# An antibody interface on a Persicobacter DUF1801 protein

The antibody Fv covered a mostly helical surface of a DUF1801 domain-containing protein from Persicobacter. Hydrophobic side chains lay there among glutamates and small polar residues, with a loop alongside.

Target sequence: MGSVHVDHWIAQRPAPQRQMFEELRYLIKSQSSDISEKISWSIPFFYFNGPLCYLKPDAEGGIAVSFMKGYLMDQTEFPLLEQQGRKQVRSILLQSVEEIASSNLEIYLQVAMSINAEK

Starting antibody: VH: EVQLVESGGGLVQPGGSLRLSCAASGYTSKYDTINWVRQAPGKGLEWVGWIMPFSGKATYAADFKRRFTFSLDTSKSTAYLQMNSLRAEDTAVYYCAKTDYPPRRGENPFAVWGQGTLVTVSS VL: DIQLTQSPSSLSASVGDRVTITCSASQDIYNVLNWYQQKPGKAPKVLIYFADRLQSGVPSRFSGSGSGTDFTLTISSLQPEDFATYYCQQSSRKPYTFGQGTKVEIK

The predicted pose of the binder on its target:
């Protein structure tokens, strides 16, 4: 049910961003069959033992991959994370599909999933 | 200096099993990945899959998914490749190779390779 | 799966020659392409990563170029130690794949 809503939401994105959302969704879901997705607050959210991350478009055509417990990820080890004035959420800002392919995002996702699993 | 050493290769009959080891020495990051790559005699390189030591997450190329299993012994800094239901087509030199995790953007090549271990599947 | 096709499959060259090897991808891999050198009986060794970045310790006569689907490895002045087989490899999508190889032989 949530996946149908995410499909629909992505299909409504402007063409340049649509490919980026499709690539990010694929990469996130490929980390585990236990990851679920839904639209919340008008954007895609992903869950693994609780809230994991969400995808937020920015005004310049890029996408932020925002980790709900990003504050637990040490910035010296995870230098792509940006705080942007938030206490807990940390985001990776991506401007193209090329940046997604070169970001080591799988490592960030696996660490975030490990943090959620430690409960 | 980082080194990888494979072991456990040998002669095995079709349908048999074999476990390869990849022992790491020197400094490694827990976010580095260990890749398995094979090369049949006189042929090119083929990616078998990888394992992320931090999480234990493994990904396999489709042809190996049901017969090969990666595992780790972190106390020995060693990765394993369990191969089951071996076929003649699995005859190859098997390499382990490490991808460094940089804290910055960029793709990491297979920067460190072991010497390889030969697996021969023959009746 | 992404297929990588190298050209030529083999070539003969003399010391001092400029050597060019190409790699074509079956779909867009952006710049996520590496080049490796392999000598007989040895493991591969990385030369170029990210299409055009030289690995530490690799001589500057090696260079890479290209993006998207078409990539080139160039050896500006071939040396005796450069006779080997060269492979391209993509890390844009799993499964990671290699080209079939290009053997560079002494003329």
């Amino acid at each position: 049910m949530g996946s149908v809503h995410v499909d629909h939401w992505i299909a409504q994105r402007p063409a340049p961003q649509r490919q980026m959302f499709e690539e990010l969704r694929y990469l996130i879901k490929s980390q585990s069959s236990d990851i679920s997705e839904k639209i919340s607050w008008s954007i895609p959210f992903f869950y693994f033992n609780g809230p994991l991350c969400y995808l937020k478009p920015d005004a310049e055509g890029g996408i932020a991959v925002s980790f709900m417990k990003g504050y637990l990820m040490d910035q010296t080890e995870f230098p792509l994370l940006e705080q942007q004035g938030r206490k807990q959420v940390r985001s990776i800002l991506l401007q193209s599909v090329e940046e997604i392919a070169s970001s080591n995002l799988e490592i960030y996702l696996q660490v975030a999933m490990s943090i959620n699993a430690e409960k | 200096e980082v080194q990888l050493v494979e072991s456990g290769g040998g002669l095995v009959q079709p349908g048999g099993s074999l476990r390869l080891s990849c022992a790491a020495s020197g400094y490694t990051s827990k976010y580095d990945t260990i890749n398995w790559v094979r090369q049949a005699p006189g042929k090119g390189l083929e990616w078998v899959g990888w394992i992320m030591p931090f999480s234990g997450k493994a990904t396999y190329a489709a042809d190996f998914k049901r017969r090969f299993t990666f595992s780790l012994d972190t106390s020995k800094s060693t990765a394993y490749l369990q191969m089951n239901s071996l076929r003649a087509e699995d005859t190859a030199v098997y390499y382990c190779a490490k991808t460094d995790y940089p804290p910055r953007r960029g793709e990491n090549p297979f920067a460190v390779w072991g010497q390889g271990t030969l697996v021969t599947v023959s009746s | 799966d992404i297929q990588l096709t190298q050209s030529p499959s083999s070539l003969s060259a003399s010391v001092g020659d400029r050597v060019t090897i190409t790699c074509s991808a079956s779909q867009d891999i952006y710049n996520v392409l590496n080049w490796y050198q392999q000598k007989p009986g040895k493991a591969p060794k990385v030369l170029i990563y990210f299409a055009d970045r030289l690995q530490s310790g690799v001589p500057s006569r090696f260079s890479g170029s290209g993006s998207g689907t078409d990539f080139t490895l160039t050896i500006s002045s071939l040396q005796p130690e450069d006779f080997a087989t060269y492979y391209c490899q993509q890390s844009s999508r799993k499964p990671y794949t290699f080209g079939q190889g290009t053997k560079v032989e002494i003329k």

Every structure and effect described here came from computer prediction, not measurement. Numbering is sequential along each chain rather than following an antibody scheme. Antibody residues are labelled heavy-chain or light-chain, and all others belong to the target. Each variant was built on the incumbent, the best design up to that point.

## The heavy-chain loops and the light-chain edge

The first variant combined heavy-chain p.Met52Glu, p.Arg104Phe and p.Arg105Tyr with light-chain p.Val32Ser. The verdict was a large predicted loss. The complex could not be modelled reliably, so only the old contacts offered clues. Heavy-chain Met52 had rested against target Ile107 and Gln110, where a charge may have been costly to bury. Heavy-chain Arg105 had formed a salt bridge with target Glu99, which tyrosine cannot reproduce.

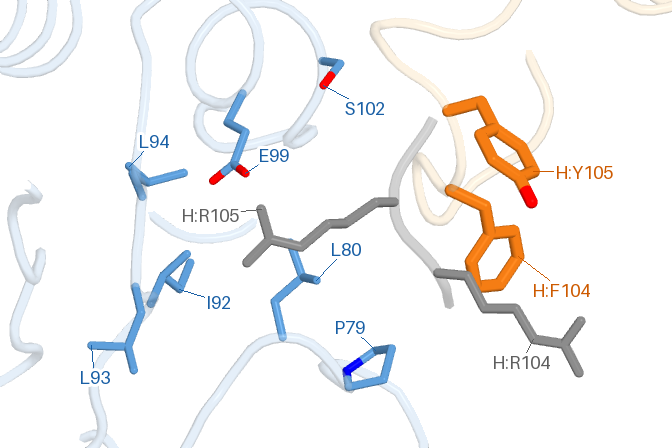
Heavy-chain p.Arg105Tyr and p.Arg104Phe are laid onto the earlier pose, with old side chains gray, new ones orange, and target residues including Pro79, Leu80 and Glu99 blue. Throughout, dashed lines are the polar contacts of just the one model drawn; the discussion ignores those that don't recur across predictions.

The variant with heavy-chain p.Lys57Val, p.Glu107Asp and p.Asn108Leu plus light-chain p.Tyr30Lys was predicted to bind far less strongly than the incumbent. Its placement was also uncertain. Heavy-chain Lys57 had hydrogen-bonded to the backbone of target Ser30, something a valine side chain cannot do, and light-chain Tyr30 had covered target Val97 and Glu98. Either loss could have mattered.

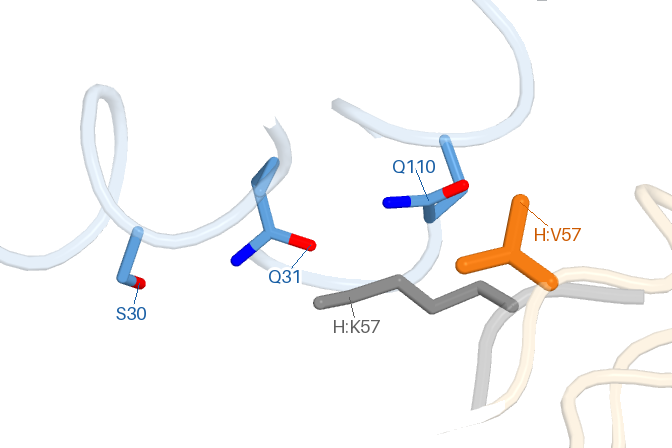
Heavy-chain p.Lys57Val is shown with target Ser30, Gln31 and Gln110.

After heavy-chain p.Pro102Ala and light-chain p.Tyr30Trp, predicted affinity was about the same. The alanine backbone hydrogen-bonded to target Asn104, while the tryptophan kept contact with Val97 and traded Glu98 for Glu23. Another aromatic ring seemed acceptable here, but the starting design remained the incumbent.

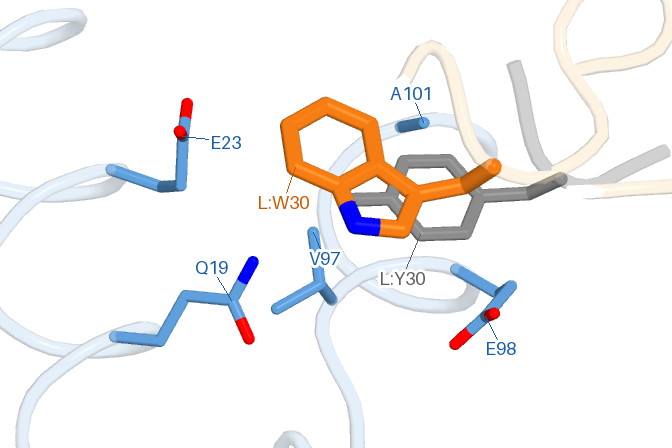
Light-chain p.Tyr30Trp is shown near target Glu23, Val97 and Glu98.

Heavy-chain p.Asn108Arg was paired with light-chain p.Val32Tyr, and the verdict was a predicted loss. The arginine found no lasting partner. The tyrosine reached target Glu98 and hydrogen-bonded to Ser102, while light-chain Phe50 lost its contact with that serine. New contacts alone did not make a better design.

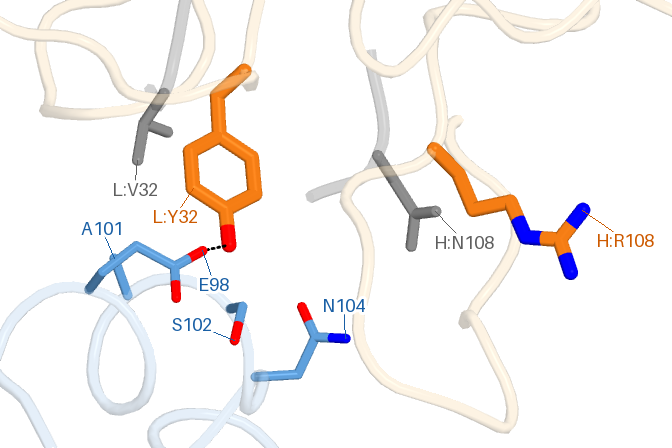
Light-chain p.Val32Tyr and heavy-chain p.Asn108Arg appear with target Glu98, Ala101, Ser102 and Asn104.

## The aromatic contacts

In the model, the variant with heavy-chain p.Tyr31Asp, p.Tyr101Ala and p.Gly106Asp plus light-chain p.Asn31Lys seemed to bind less strongly than the incumbent. Heavy-chain Tyr31 had lain against target Glu77, Phe78, Ile107 and Val111. Heavy-chain Tyr101 had also touched Ile107 and hydrogen-bonded to the Glu77 backbone. Neither successor held a steady contact, and the antibody bound in a different orientation. Removing rings from this largely hydrophobic patch was a plausible cause.

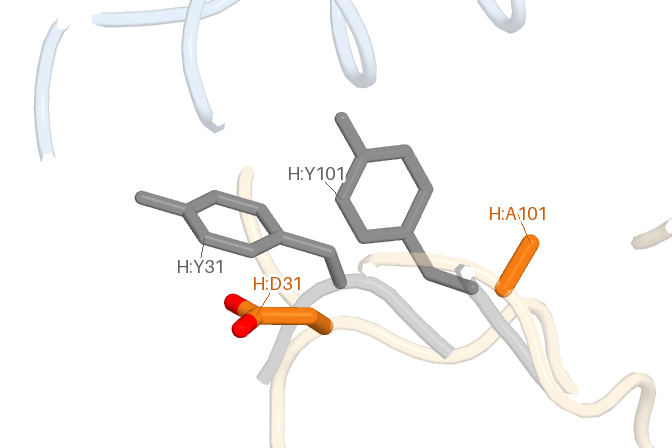
Heavy-chain p.Tyr31Asp and p.Tyr101Ala are shown with the old binder laid onto the new pose and no target residue close enough to draw.

Next came heavy-chain p.Phe54Tyr and p.Asn108Phe with light-chain p.Phe50Leu and p.Arg93Gln. The computed verdict was a loss. The new tyrosine preserved contact with target Val111 and Ser114, and the new phenylalanine met Asn104. However, the leucine only grazed Ser102, and the neutral glutamine gave up the salt bridge to Glu23, making the light-chain replacements the likelier cause.

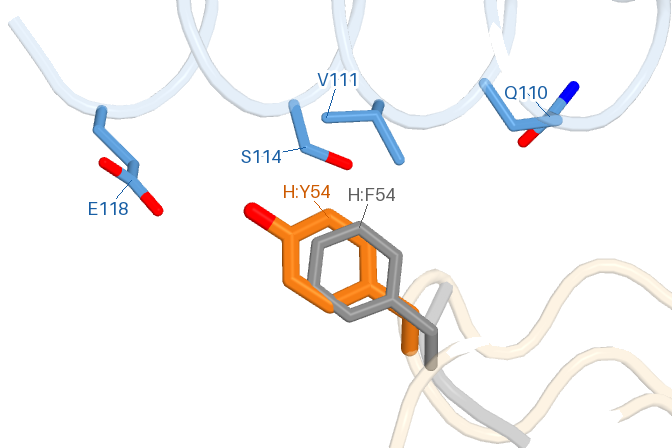
Heavy-chain p.Phe54Tyr is shown beside target Gln110, Val111 and Ser114.

## The surface around target Ala101 and Ser102

For heavy-chain p.Phe54Leu with light-chain p.Tyr30Glu, the verdict was a predicted loss. The leucine kept target Val111 but no longer reached Ser114. The glutamate hydrogen-bonded to target Ser102, yet sat close to the like charge of Glu99. The antibody shifted, and heavy-chain Tyr31 lost contact with target Glu77 and Ile107. Repulsion and reduced packing may both have contributed.

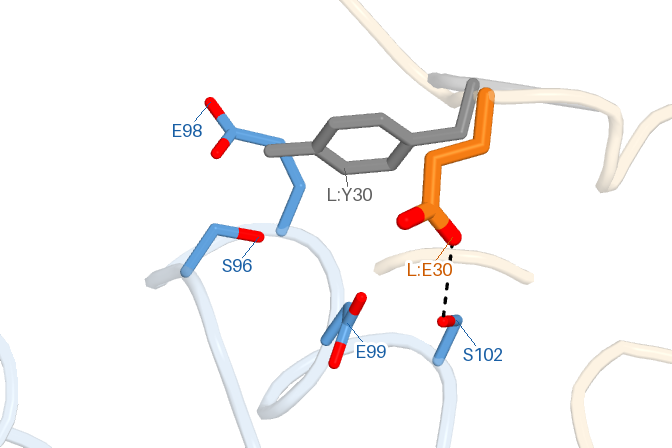
Light-chain p.Tyr30Glu appears near target Glu98, Glu99 and Ser102, with the old binder laid onto the new pose.

The light-chain p.Val32Leu variant was predicted to bind more strongly than the incumbent, and took its place. Valine had scarcely reached target Ala101, whereas leucine, one carbon longer, settled against Ala101 and Ser102. This lone replacement earned the credit, probably by filling a small gap. Light-chain Phe50 lost its Ser102 contact here too, so that loss alone was unlikely to explain the earlier result with light-chain Tyr32.

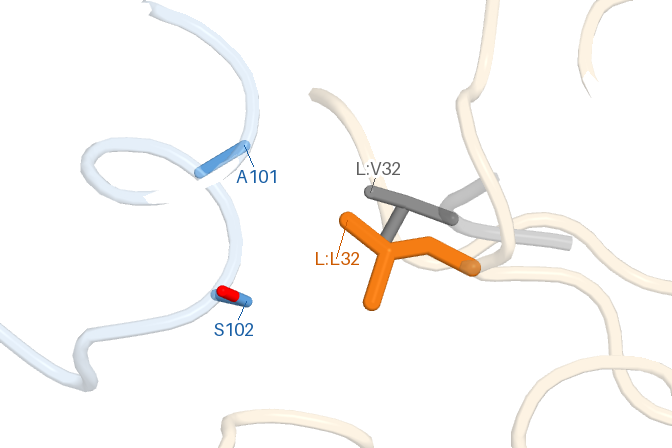
Light-chain p.Val32Leu is shown with target Ala101 and Ser102.

After heavy-chain p.Arg105Pro and p.Gly106Thr, predicted affinity was lower. In the new incumbent, the arginine only brushed the target, but the glycine made a backbone-to-backbone hydrogen bond with Ser102. That bond disappeared. Proline and beta-branched threonine both restrict backbone shape, which may have kept the loop from reaching its partner.

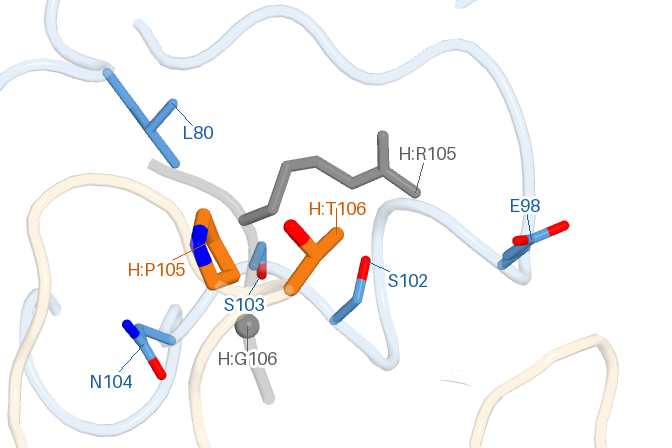
Heavy-chain p.Arg105Pro and p.Gly106Thr appear near target Ser102, Ser103 and Asn104.

## The target loops at Pro79 and Asn104

Heavy-chain p.Tyr31Ser, p.Tyr101Phe and p.Arg104Leu were combined with light-chain p.Tyr30Gln. The verdict was a large predicted loss, and no dependable arrangement of the complex emerged. Serine and glutamine removed rings from separate patches of the interface, while phenylalanine lacked the hydroxyl that had probably bonded to the target Glu77 backbone. These effects could not be separated.

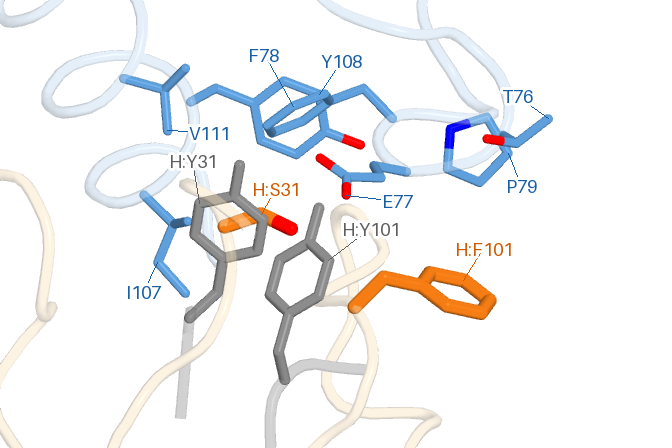
Heavy-chain p.Tyr31Ser and p.Tyr101Phe are shown with target Glu77, Phe78, Ile107 and Val111.

The variant with heavy-chain p.Ser55Asn and p.Pro103Leu seemed, as modelled, to bind about as strongly as the incumbent, and was not kept. Asparagine preserved the hydrogen bond to target Gln110, and leucine made fuller contact with Pro79. Meanwhile, heavy-chain Lys57 let go of target Ser30 and Gln31, possibly offsetting any benefit.

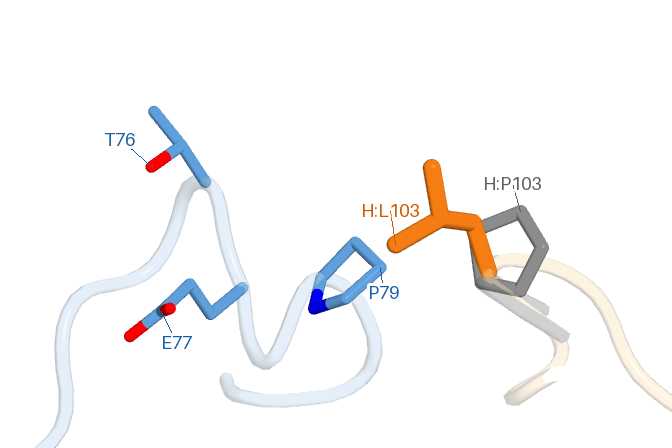
Heavy-chain p.Pro103Leu is shown beside target Thr76, Glu77 and Pro79.

After heavy-chain p.Tyr101Pro, p.Arg104Lys, p.Arg105Tyr and p.Gly106Lys, computed affinity was lower. The lysines and the new tyrosine added packing around target Pro79 and Ser102, along with hydrogen bonds to Asn104 and Ala101. The proline, however, abandoned Glu77, Phe78 and Ile107. That loss, or a distortion of the loop, may have outweighed the additions.

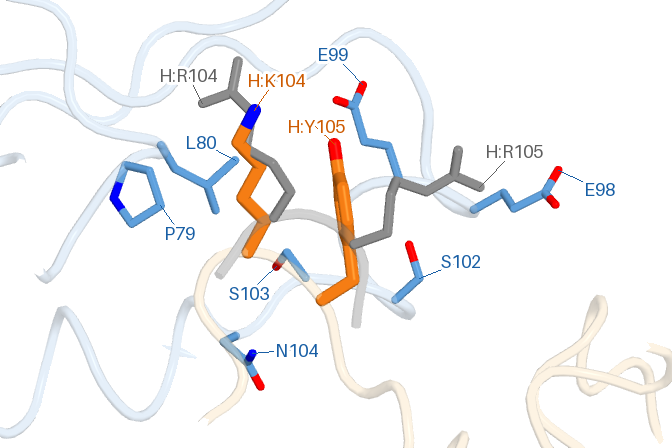
Heavy-chain p.Arg105Tyr and p.Arg104Lys appear with target Pro79, Leu80, Ser102, Ser103 and Asn104.

Heavy-chain p.Pro53Leu and p.Pro102Asn came next. The verdict was a predicted gain, and both were carried forward. The leucine, like the proline before it, had no steady target contact. The asparagine backbone hydrogen-bonded to target Asn104, and neighbouring heavy-chain Pro103 gained a backbone hydrogen bond to target Tyr108. The loop may have settled more favorably without its preceding proline. Yet alanine had made a similar bond to Asn104 in a neutral variant, so that bond was not a sufficient explanation, and an indirect effect of the leucine remained possible.

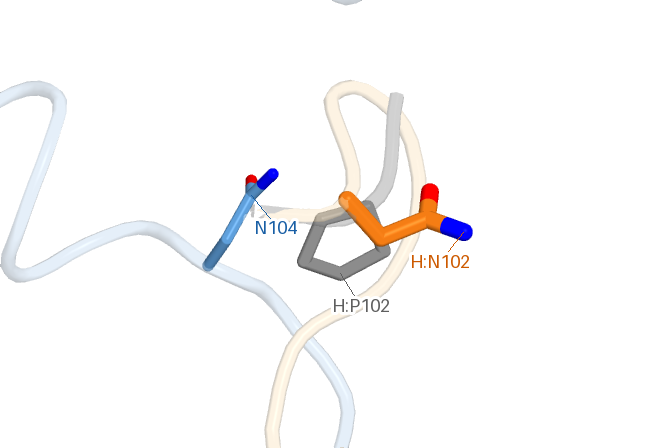
Heavy-chain p.Pro102Asn is shown with target Asn104.

## The helical face shared by both chains

The variant with heavy-chain p.Tyr31Gly and p.Arg105Phe plus light-chain p.Leu32Phe and p.Lys94Ser was expected to bind far less strongly than the incumbent. It could not be placed on the target with confidence. Glycine removed the ring that had covered target Phe78, Ile107 and Val111, and serine could not keep the salt bridge to Glu106. Phenylalanine may also have been too bulky beside Ala101.

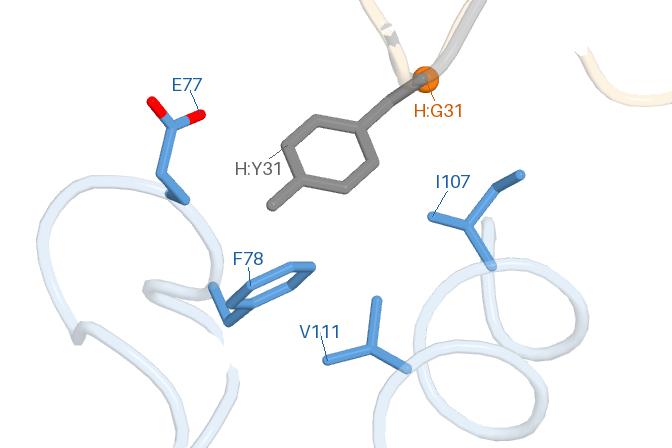
Heavy-chain p.Tyr31Gly is laid onto the earlier pose beside target Glu77, Phe78, Ile107 and Val111.

After heavy-chain p.Pro103Leu and light-chain p.Ser92Tyr, predicted affinity was lower. The leucine lay against target Phe78, Ile107 and Tyr108 instead of Pro79, and the backbone hydrogen bond to Asn104 was gone. Heavy-chain Tyr101 also lost its bond to target Glu77. The new tyrosine met target Val97 and Ala101, while light-chain Tyr30 lost the latter. The larger side chains may have disturbed their neighbours.

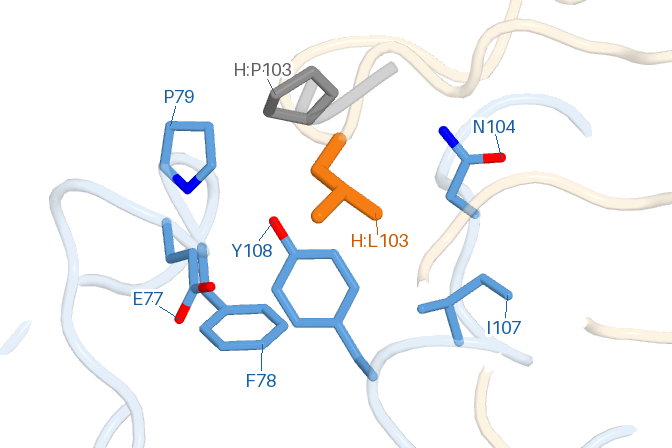
Heavy-chain p.Pro103Leu is shown among target Phe78, Pro79, Asn104, Ile107 and Tyr108.

Heavy-chain p.Ser55Asn, p.Tyr101Gln and p.Gly106Asn were combined with light-chain p.Ser92Tyr. The verdict was a predicted gain, making this the incumbent. Heavy-chain Asn55 kept the hydrogen bond to target Gln110. Unlike alanine or proline at that position, heavy-chain Gln101 still touched target Ile107, and it hydrogen-bonded to Asn104. Heavy-chain Asn106 retained the backbone bond to target Ser102 and added a bond to the Ala101 backbone.

Light-chain Tyr92 now lay against target Glu23 and Ala101 and hydrogen-bonded to the glutamate. Amides and hydroxyls can both donate and accept hydrogen bonds, which plausibly suited these polar partners. No single replacement could be credited, particularly since heavy-chain Asn55 and light-chain Tyr92 had each appeared before without a gain.

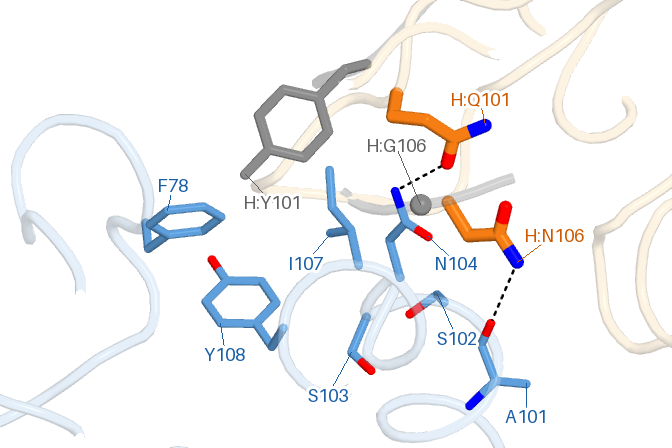
Heavy-chain p.Tyr101Gln and p.Gly106Asn appear with target Ala101, Ser102, Asn104 and Ile107.

## The whole interface

That last variant was the best overall, with a confidently modelled interface and predicted binding far better than at the start. It carried heavy-chain p.Pro53Leu, p.Ser55Asn, p.Tyr101Gln, p.Pro102Asn and p.Gly106Asn, and light-chain p.Val32Leu and p.Ser92Tyr.

Final antibody: VH: EVQLVESGGGLVQPGGSLRLSCAASGYTSKYDTINWVRQAPGKGLEWVGWIMLFNGKATYAADFKRRFTFSLDTSKSTAYLQMNSLRAEDTAVYYCAKTDQNPRRNENPFAVWGQGTLVTVSS VL: DIQLTQSPSSLSASVGDRVTITCSASQDIYNLLNWYQQKPGKAPKVLIYFADRLQSGVPSRFSGSGSGTDFTLTISSLQPEDFATYYCQQSYRKPYTFGQGTKVEIK

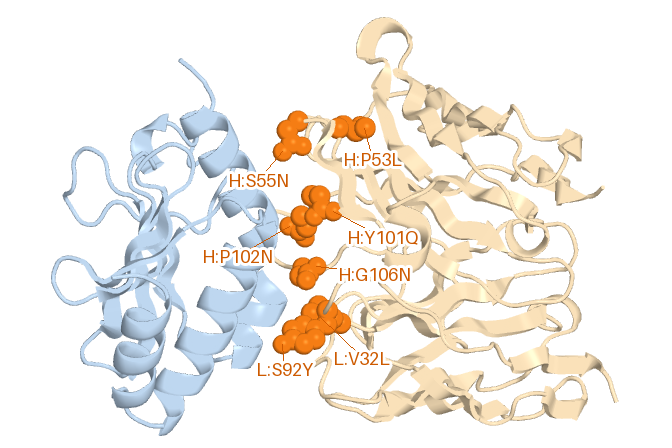
The whole final complex is shown with the target pale blue, the binder pale orange, and side chains that differ from the start as orange spheres.

The predictions favored aromatic cover for the target's hydrophobic patches: heavy-chain Tyr31 over Phe78, Ile107 and Val111, heavy-chain Phe54 beside Val111, and a ring at light-chain position 30 over Val97. Every variant that removed one of these rings fared worse, although always with other replacements present. The clearest single preference was for leucine at light-chain position 32, against target Ala101. Serine and aromatic residues there appeared only in losing combinations.

Around that packing, the predictions favored neutral polar side chains at heavy-chain positions 55, 101 and 106, facing target Gln110, Asn104 and Ala101. They also favored a heavy-chain loop whose backbone could bond to target Ser102, Asn104 and Tyr108. Positive charges at light-chain positions 93 and 94 remained paired with target Glu23 and Glu106.

The predictions argued against breaking those salt bridges, placing acidic side chains near target Glu99 or the Ile107 patch, losing contact between heavy-chain position 101 and target Ile107, or stiffening the loop at heavy-chain positions 105 and 106.